Researcher: The target is a DUF3558 domain-containing protein from Mycobacteroides: MAYTAEEIRSWGVDPSKVEDTATRGLEYRGCVWTADGWAIEQGVINNPISDYLNTPVYPGSRAEKIGGLDGVVYQSPATGDSMCTAALPSQQATVHVIVSIYNEKRGRKAAPDLCAKAVEVATFVATKLPK

The starting design is a 77-residue minibinder: MPDEIWTIEEIDEMIETLSEELSPPLAGVLFQALKFAKRIVKYTPDEIDEEEMLAFQNALLEEIDRVVKLYKEKKAQ

The two are predicted to dock like this:
């Protein structure tokens, strides 16, 4: 998905600090943009959003309406309060917005509320998804 | 198990090995966490608290064990 530099900057991250996060073996496509000790990743993975609810794989995941879509919000056990994901259905795939703190000292101070930011960015992303 | 901070190469090897064994969504939860670990090592190598990072790496290994066990239970059905 293509975003303008202005759109990326509006998320609070640096549009010039981007990396491709494609993951071999998963059919996952995505980019990550960084700020001071925290980051936003937006990606697409080829499995349905129902895989993220009512499962011991994503314990504590919750359904949430995001941008008019039936989304999911979750945090993983290993990353705890350092990462939060808002996920959206798109056809047969799942679109993820992941907000994380990778530097606890600087990033914890600089970063927004992770789940709130993930939902905010996912709300914007929902407007870009095919119908 | 190493008692040292993982290198980027070691993390990439773990991702590759797990991609051969698991399918979405099980692989996804592990890859998000492993990519997060890789970001710490790549972007803040001089700011890592060794004790905290080793504890996180152990939590990640426990998560891998948890997901692999769930995968095996699913296959046995």

How does it sit on the target?

Modeller: Every structure and binding outcome here comes from computation, not experiment. The binder's second helix supplies most of the interface. Its Pro25 and Val29 meet target Tyr58, its Phe36 lies between target Met83 and Tyr102, and its Lys35, Arg39 and Lys42 pair with target glutamates. Helix 3 rests against the target loops around Val57 and Ala78. This design is our reference until a variant outranks it.

Researcher: Take phenylalanine in place of Ala59, a helix 3 residue that grazes target Ala78. Would this variant bind less well than the reference?

Modeller: Yes, it is predicted to bind less well. The ring finds no lasting partner, and binder Phe56 loses target Thr79, so the bulk may disturb neighbouring packing.

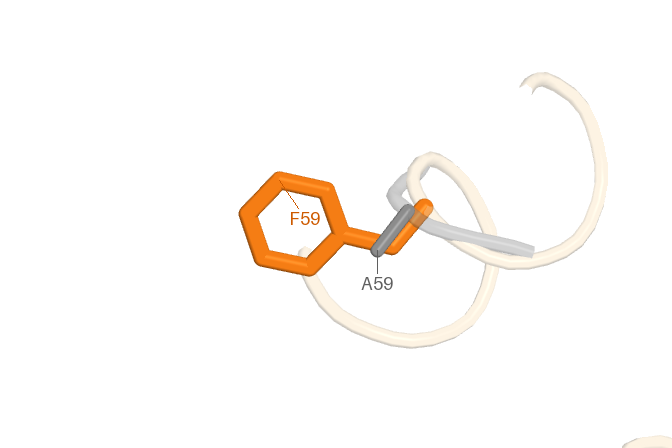
Phenylalanine in place of Ala59, with no target residue near enough to draw; close-ups show old side chains gray, new ones orange and target residues blue. Each close-up shows one of several predicted models, with close polar atoms joined by dashes; the text counts only contacts that most of the models share.

Researcher: Consider aspartate in place of Phe36 and alanine in place of Arg66. The ring covers target Thr79, Ser82, Met83 and Ser100 through Tyr102; the arginine hydrogen-bonds to the backbone of target Pro56 and Val57. Keep or drop?

Modeller: Drop it; predicted binding suffers. Asp36 hydrogen-bonds to target Ser100 and touches Tyr102, while Ala66 holds nothing. Lost nonpolar packing, lost backbone bonds or both could be responsible.

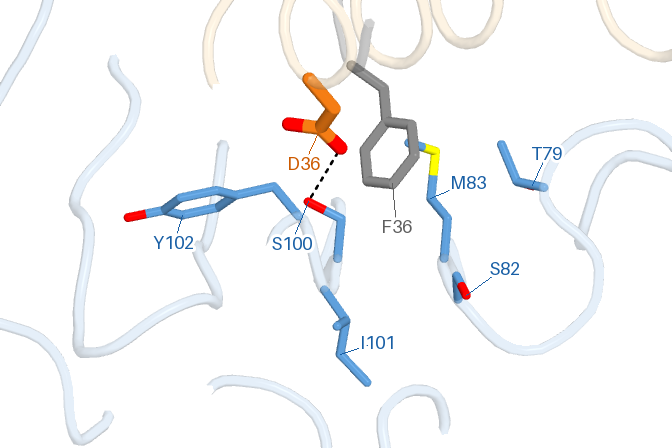
Aspartate in place of Phe36, among target Thr79, Met83, Ser100 and Tyr102.

Researcher: With leucine in place of Ile15, which skims target Thr23 from helix 1, would binding suffer?

Modeller: No, it is expected to hold steady. Leucine makes no persistent contact, so this position seems peripheral. The reference keeps isoleucine, since ties aren't carried forward.

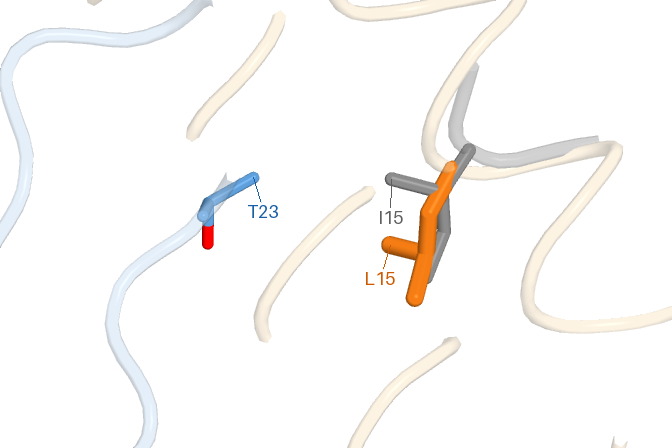
Leucine in place of Ile15, near target Thr23.

Researcher: Binder Tyr43, ending helix 2, hydrogen-bonds to target Glu19 and touches Thr34 and Tyr102. Would a variant with isoleucine in its place bind less well?

Modeller: No, about as well, by prediction. Isoleucine retains only target Tyr102, and binder Arg39 leaves target Val32. The tyrosine's hydrogen bond appears dispensable.

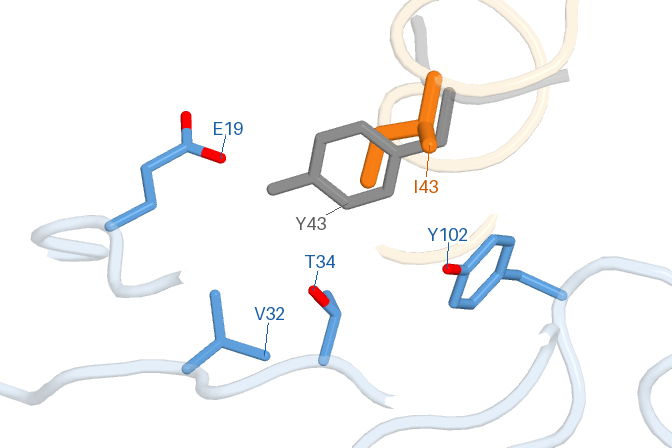
Isoleucine in place of Tyr43, with target Glu19, Val32, Thr34 and Tyr102.

Researcher: In helix 2, take proline in place of Val29 and valine in place of Phe31. Val29 touches target Val57 and Tyr58, with a backbone hydrogen bond to the latter; Phe31 meets target Thr23 and Leu26. Keep or drop?

Modeller: Either way; modelled binding doesn't shift. Pro29 touches target Tyr58 without the bond, and Val31 retains target Leu26. Fresh packing nearby, including binder Pro24 against target Ile45, may offset the losses.

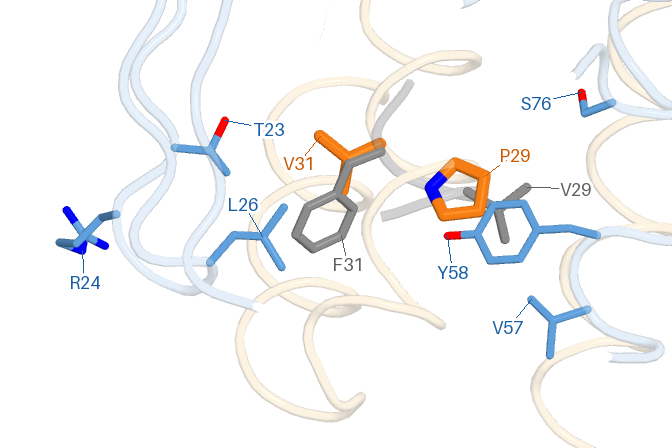
Proline in place of Val29 and valine in place of Phe31, with target Thr23, Leu26, Val57 and Tyr58.

Researcher: With only threonine in place of Arg66, helix 3's link to the backbone of target Pro56 and Val57, would binding suffer?

Modeller: Yes, predicted binding suffers. Threonine makes no stable contact, probably being too short to reach that loop. Binder Glu63 gains hydrogen bonds to target Ser76 and Ala78, apparently without making up the difference.

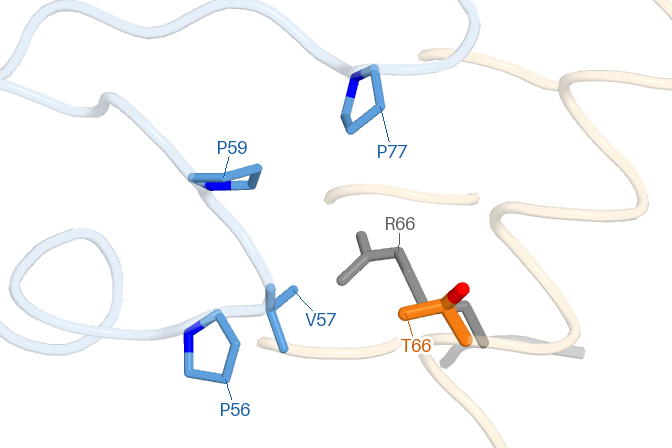
Threonine in place of Arg66, with target Pro56, Val57, Pro59 and Pro77.

Researcher: Now isoleucine in place of Pro25 and serine in place of Glu63. The proline touches target Asp51 and forms a backbone hydrogen bond with Tyr58; the glutamate lies against target Pro77 and Ala78. Would this bind less well?

Modeller: Yes, far less well in the prediction. Ile25 touches target Asn47 and Asp51 but loses the bond, Ser63 scarcely reaches target Ala78, and binder Arg66 releases target Val57. Proline's rigidity may position the start of helix 2, though either replacement could contribute.

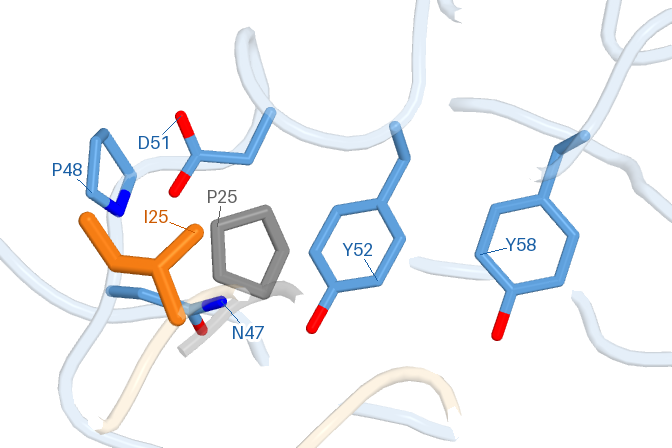
Isoleucine in place of Pro25, with target Asn47, Asp51 and Tyr58.

Researcher: Would you keep or drop lysine in place of Glu63, at that same contact with target Pro77 and Ala78?

Modeller: Drop it; computed binding suffers. Lysine retains only target Ala78, binder Arg66 loses its backbone bonds, and binder Leu70 leaves target Val57. A positive charge one helical turn from the arginine may push it out of position.

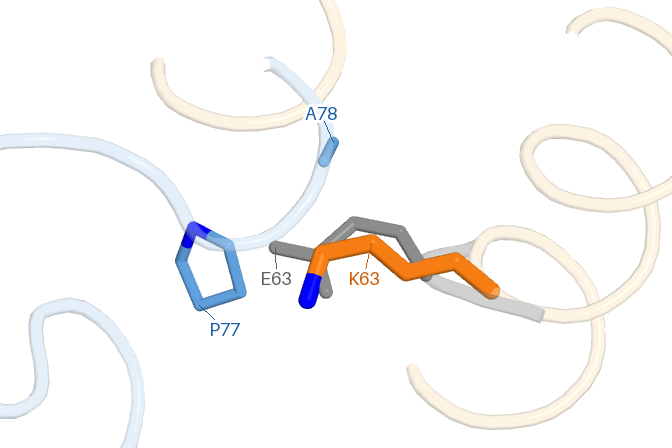
Lysine in place of Glu63, beside target Pro77 and Ala78.

Researcher: Binder Gly28, in helix 2, only brushes target Tyr58. With phenylalanine in its place, would binding suffer?

Modeller: No, it is actually predicted to improve. The ring nestles among target Leu26, Tyr28, Ile45, Tyr52 and His96. It probably fills a largely nonpolar hollow that glycine leaves empty, outweighing binder Gln32's lost hydrogen bond to target His96. This variant becomes the reference.

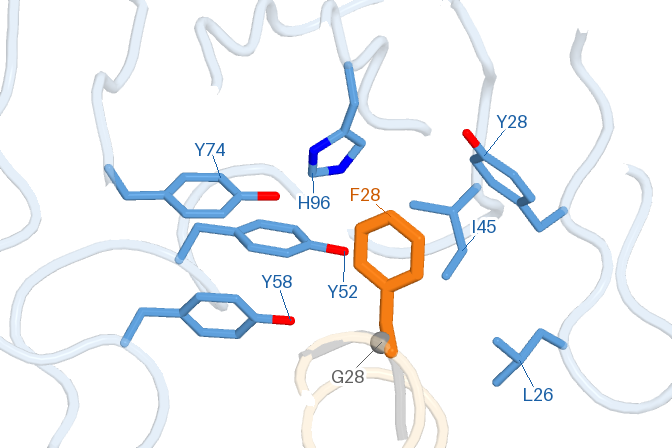
Phenylalanine in place of Gly28, among target Leu26, Tyr28, Ile45, Tyr52 and His96.

Researcher: On that reference, take proline in place of Val29 and isoleucine in place of Leu60. The valine still meets target Val57 and Tyr58, while the leucine grazes target Ala78. Would this bind less well?

Modeller: Yes, less well, as modelled. Ile60 stays marginal, Pro29 loses target Val57 and the Tyr58 hydrogen bond, and binder Lys35 loses its bond to target Thr23. The earlier proline variant ties, but its companion replacement and reference both differ, so the cause is unresolved.

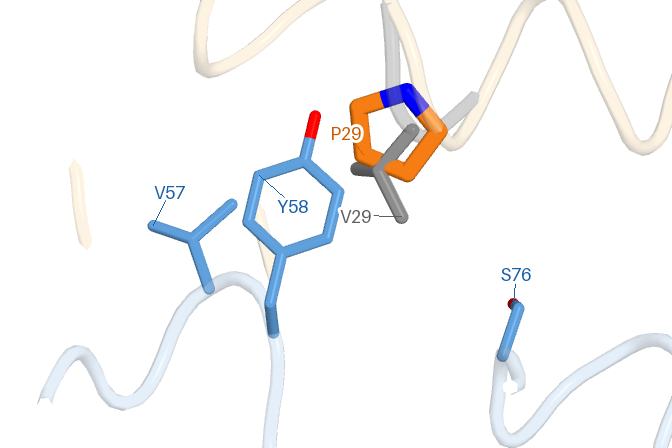
Proline in place of Val29, with target Val57, Tyr58 and Ser76.

Researcher: Next, histidine in place of Arg39 and leucine in place of Arg66. Arg39 forms a salt bridge with target Glu41 and touches Tyr102; Arg66 holds the target backbone at Pro56 and Val57. Keep or drop?

Modeller: Drop it; binding is expected to suffer. Histidine keeps target Tyr102 but not the salt bridge, and leucine has no firm contact. Both sites plausibly suit arginine's reach and hydrogen-bond donors, but this pair doesn't separate their contributions.

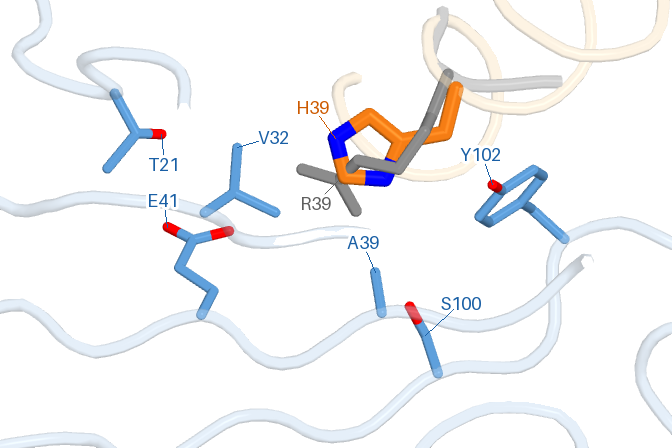
Histidine in place of Arg39, with target Val32, Glu41, Ser100 and Tyr102.

Researcher: With tyrosine in place of Phe56, which rests on target Ala78 and Thr79 from helix 3, would binding suffer?

Modeller: No, predicted binding holds steady. The ring keeps the same partners and the hydroxyl seems to add nothing, so phenylalanine stays.

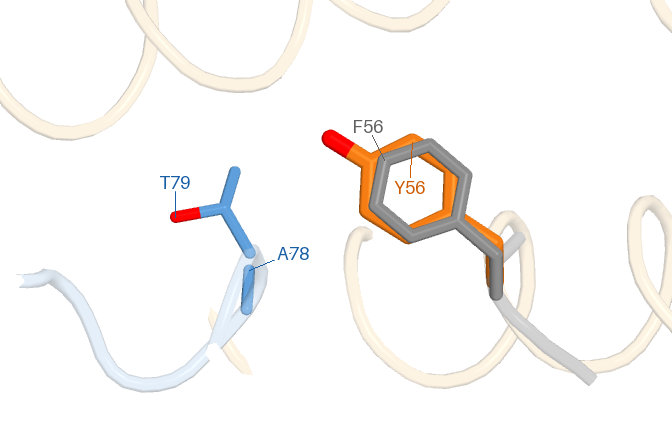
Tyrosine in place of Phe56, beside target Ala78 and Thr79.

Researcher: Binder Ile40, in helix 2, leans on target Tyr102. Would a variant with arginine in its place bind less well?

Modeller: No, about as well in the model. Arginine keeps that contact and adds a salt bridge to target Glu104. However, binder Glu52 now sits near that same negative charge, and binder Phe36 loses target Tyr102, perhaps cancelling the gain. Isoleucine stays.

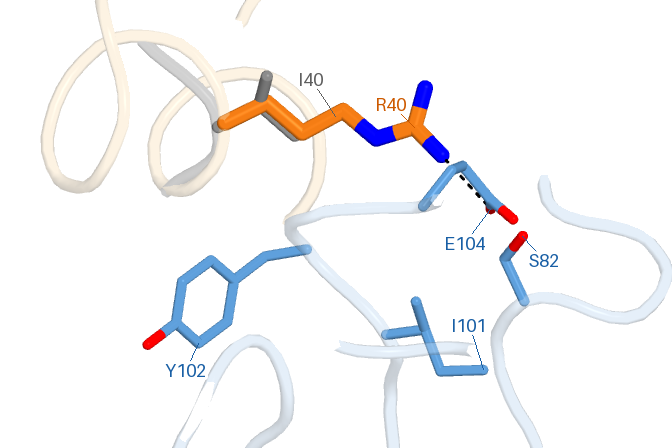
Arginine in place of Ile40, with target Ser82, Ile101, Tyr102 and Glu104.

Researcher: Consider valine in place of Phe31 and methionine in place of Gln32. The ring touches target Thr23 and Leu26; the glutamine hydrogen-bonds to target Tyr74 and touches Ile98. Keep or drop?

Modeller: Keep it; predicted binding improves, and both replacements enter the reference. Val31 retains target Leu26, while Met32 lies against target Tyr28 and Ile98. A flexible nonpolar chain may suit those strand residues better than an amide, though neither replacement appears alone.

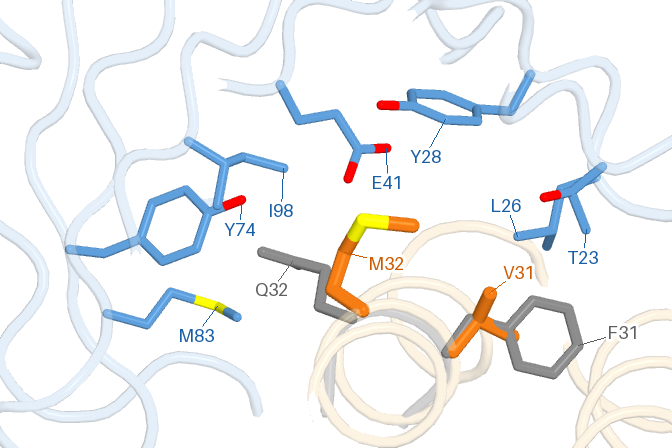
Methionine in place of Gln32 and valine in place of Phe31, with target Leu26, Tyr28, Tyr74 and Ile98.

Researcher: With tryptophan in place of Val29, which now meets just target Tyr58 through packing and a backbone hydrogen bond, would binding suffer?

Modeller: Yes, modelled binding suffers badly. Tryptophan keeps those interactions and adds target Pro59 and Tyr74 through Pro77, while binder Glu63 loses target Ala78. The contacts don't explain so large a fall; crowding by the big ring is one possibility.

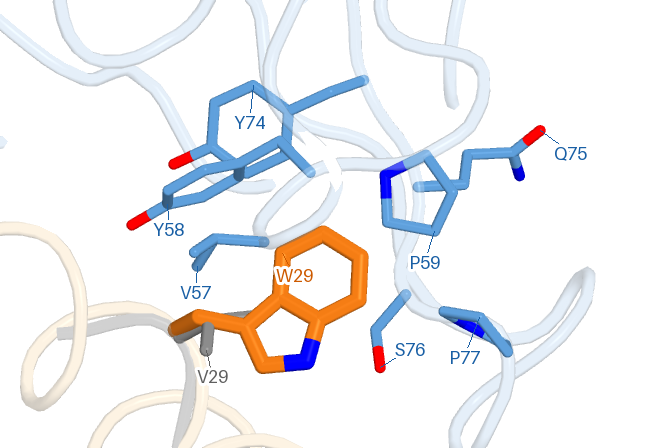
Tryptophan in place of Val29, among target Tyr58, Pro59, Tyr74 and Pro77.

Researcher: Take glutamate in place of Pro25, the partner of target Asp51 and Tyr58, and asparagine in place of Thr44, a loop residue touching target Tyr102 and Asn103. Would this bind less well?

Modeller: Yes, the prediction is weaker binding. Asn44 gains hydrogen bonds to target Tyr102, Asn103 and Arg106, but Glu25 loses the bond to target Tyr58 and brings negative charge beside Asp51. Those costs may outweigh the loop's gains.

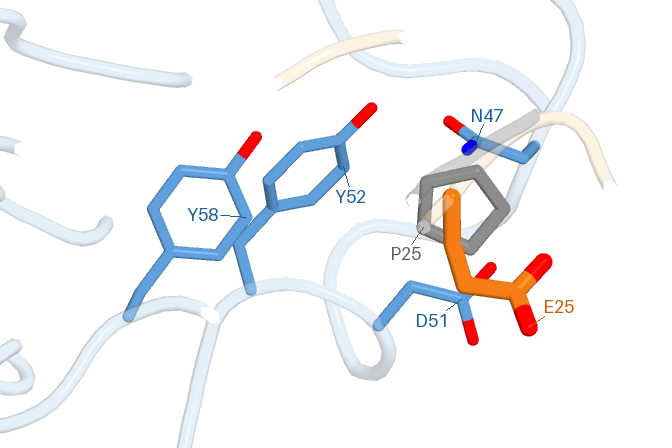
Glutamate in place of Pro25, with target Asn47, Asp51, Tyr52 and Tyr58.

Researcher: Would you keep or drop valine in place of Phe36, whose ring spans target Thr79, Ser82, Met83 and Ser100 through Tyr102?

Modeller: Either way; computed binding doesn't shift, so the reference stands. Valine hardly reaches that patch, but binder Met32 gains target Met83 and binder Arg39 hydrogen-bonds to target Ser100. These neighbours may compensate for the missing ring.

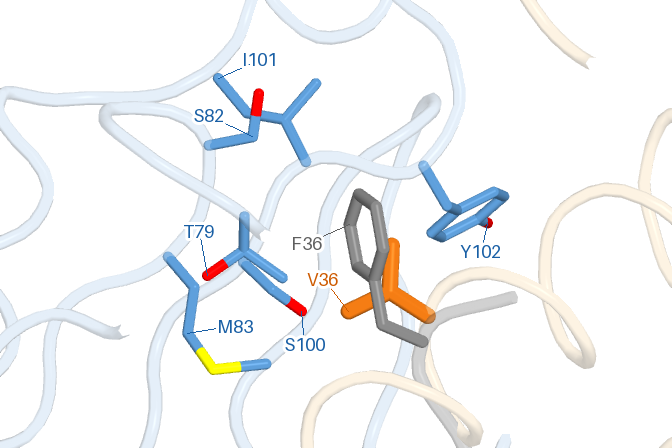
Valine in place of Phe36, with target Thr79, Met83, Ser100 and Tyr102.

Researcher: With leucine in place of Phe36, on that same patch, would binding suffer?

Modeller: No, it is actually expected to improve, and leucine joins the reference. It touches target Thr79, Met83 and Tyr102. Leucine may fit more comfortably than the ring while reaching farther than valine, and it generally suits helices.

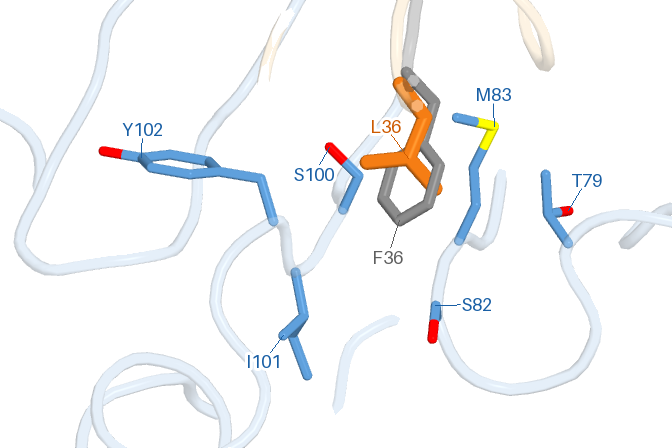
Leucine in place of Phe36, with target Thr79, Met83, Ser100 and Tyr102.

Researcher: Which design ranks highest overall?

Modeller: The one carrying Phe28, Val31, Met32 and Leu36. It is predicted to bind far better than the start, with a confidently modelled interface: MPDEIWTIEEIDEMIETLSEELSPPLAFVLVMALKLAKRIVKYTPDEIDEEEMLAFQNALLEEIDRVVKLYKEKKAQ

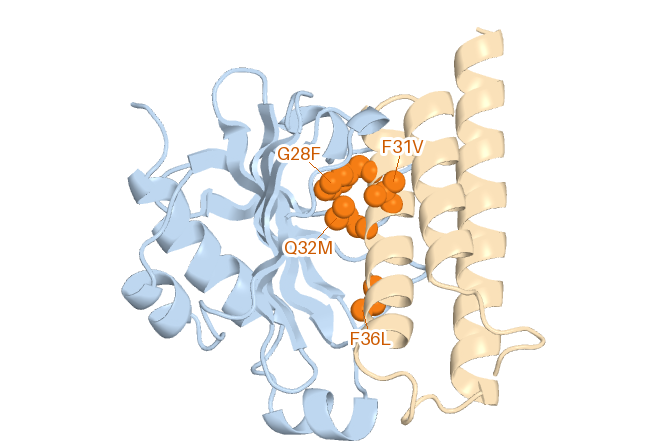
The whole final complex, with the target pale blue, the binder pale orange and side chains that differ from the start as orange spheres.

Researcher: What does this target want from a binder?

Modeller: The predictions favor well-fitted nonpolar side chains along the binder's second helix: an aromatic ring at 28 toward target Ile45 and His96, leucine at 36 toward target Met83 and Tyr102, and valine at 31 paired with methionine at 32. On helix 3 they favor arginine at 66, reaching the target backbone at Pro56 and Val57, with glutamate at 63. Binder Pro25 and Arg39 look worth retaining, though that evidence comes from paired replacements. Binder positions 15, 40, 43 and 56 accept the alternatives discussed without benefit.

They argue against bulky rings at binder positions 29 and 59, lysine at 63, shorter side chains at 66 and probably a negative charge facing target Asp51. Fit appears to matter more here than simply touching more of the target.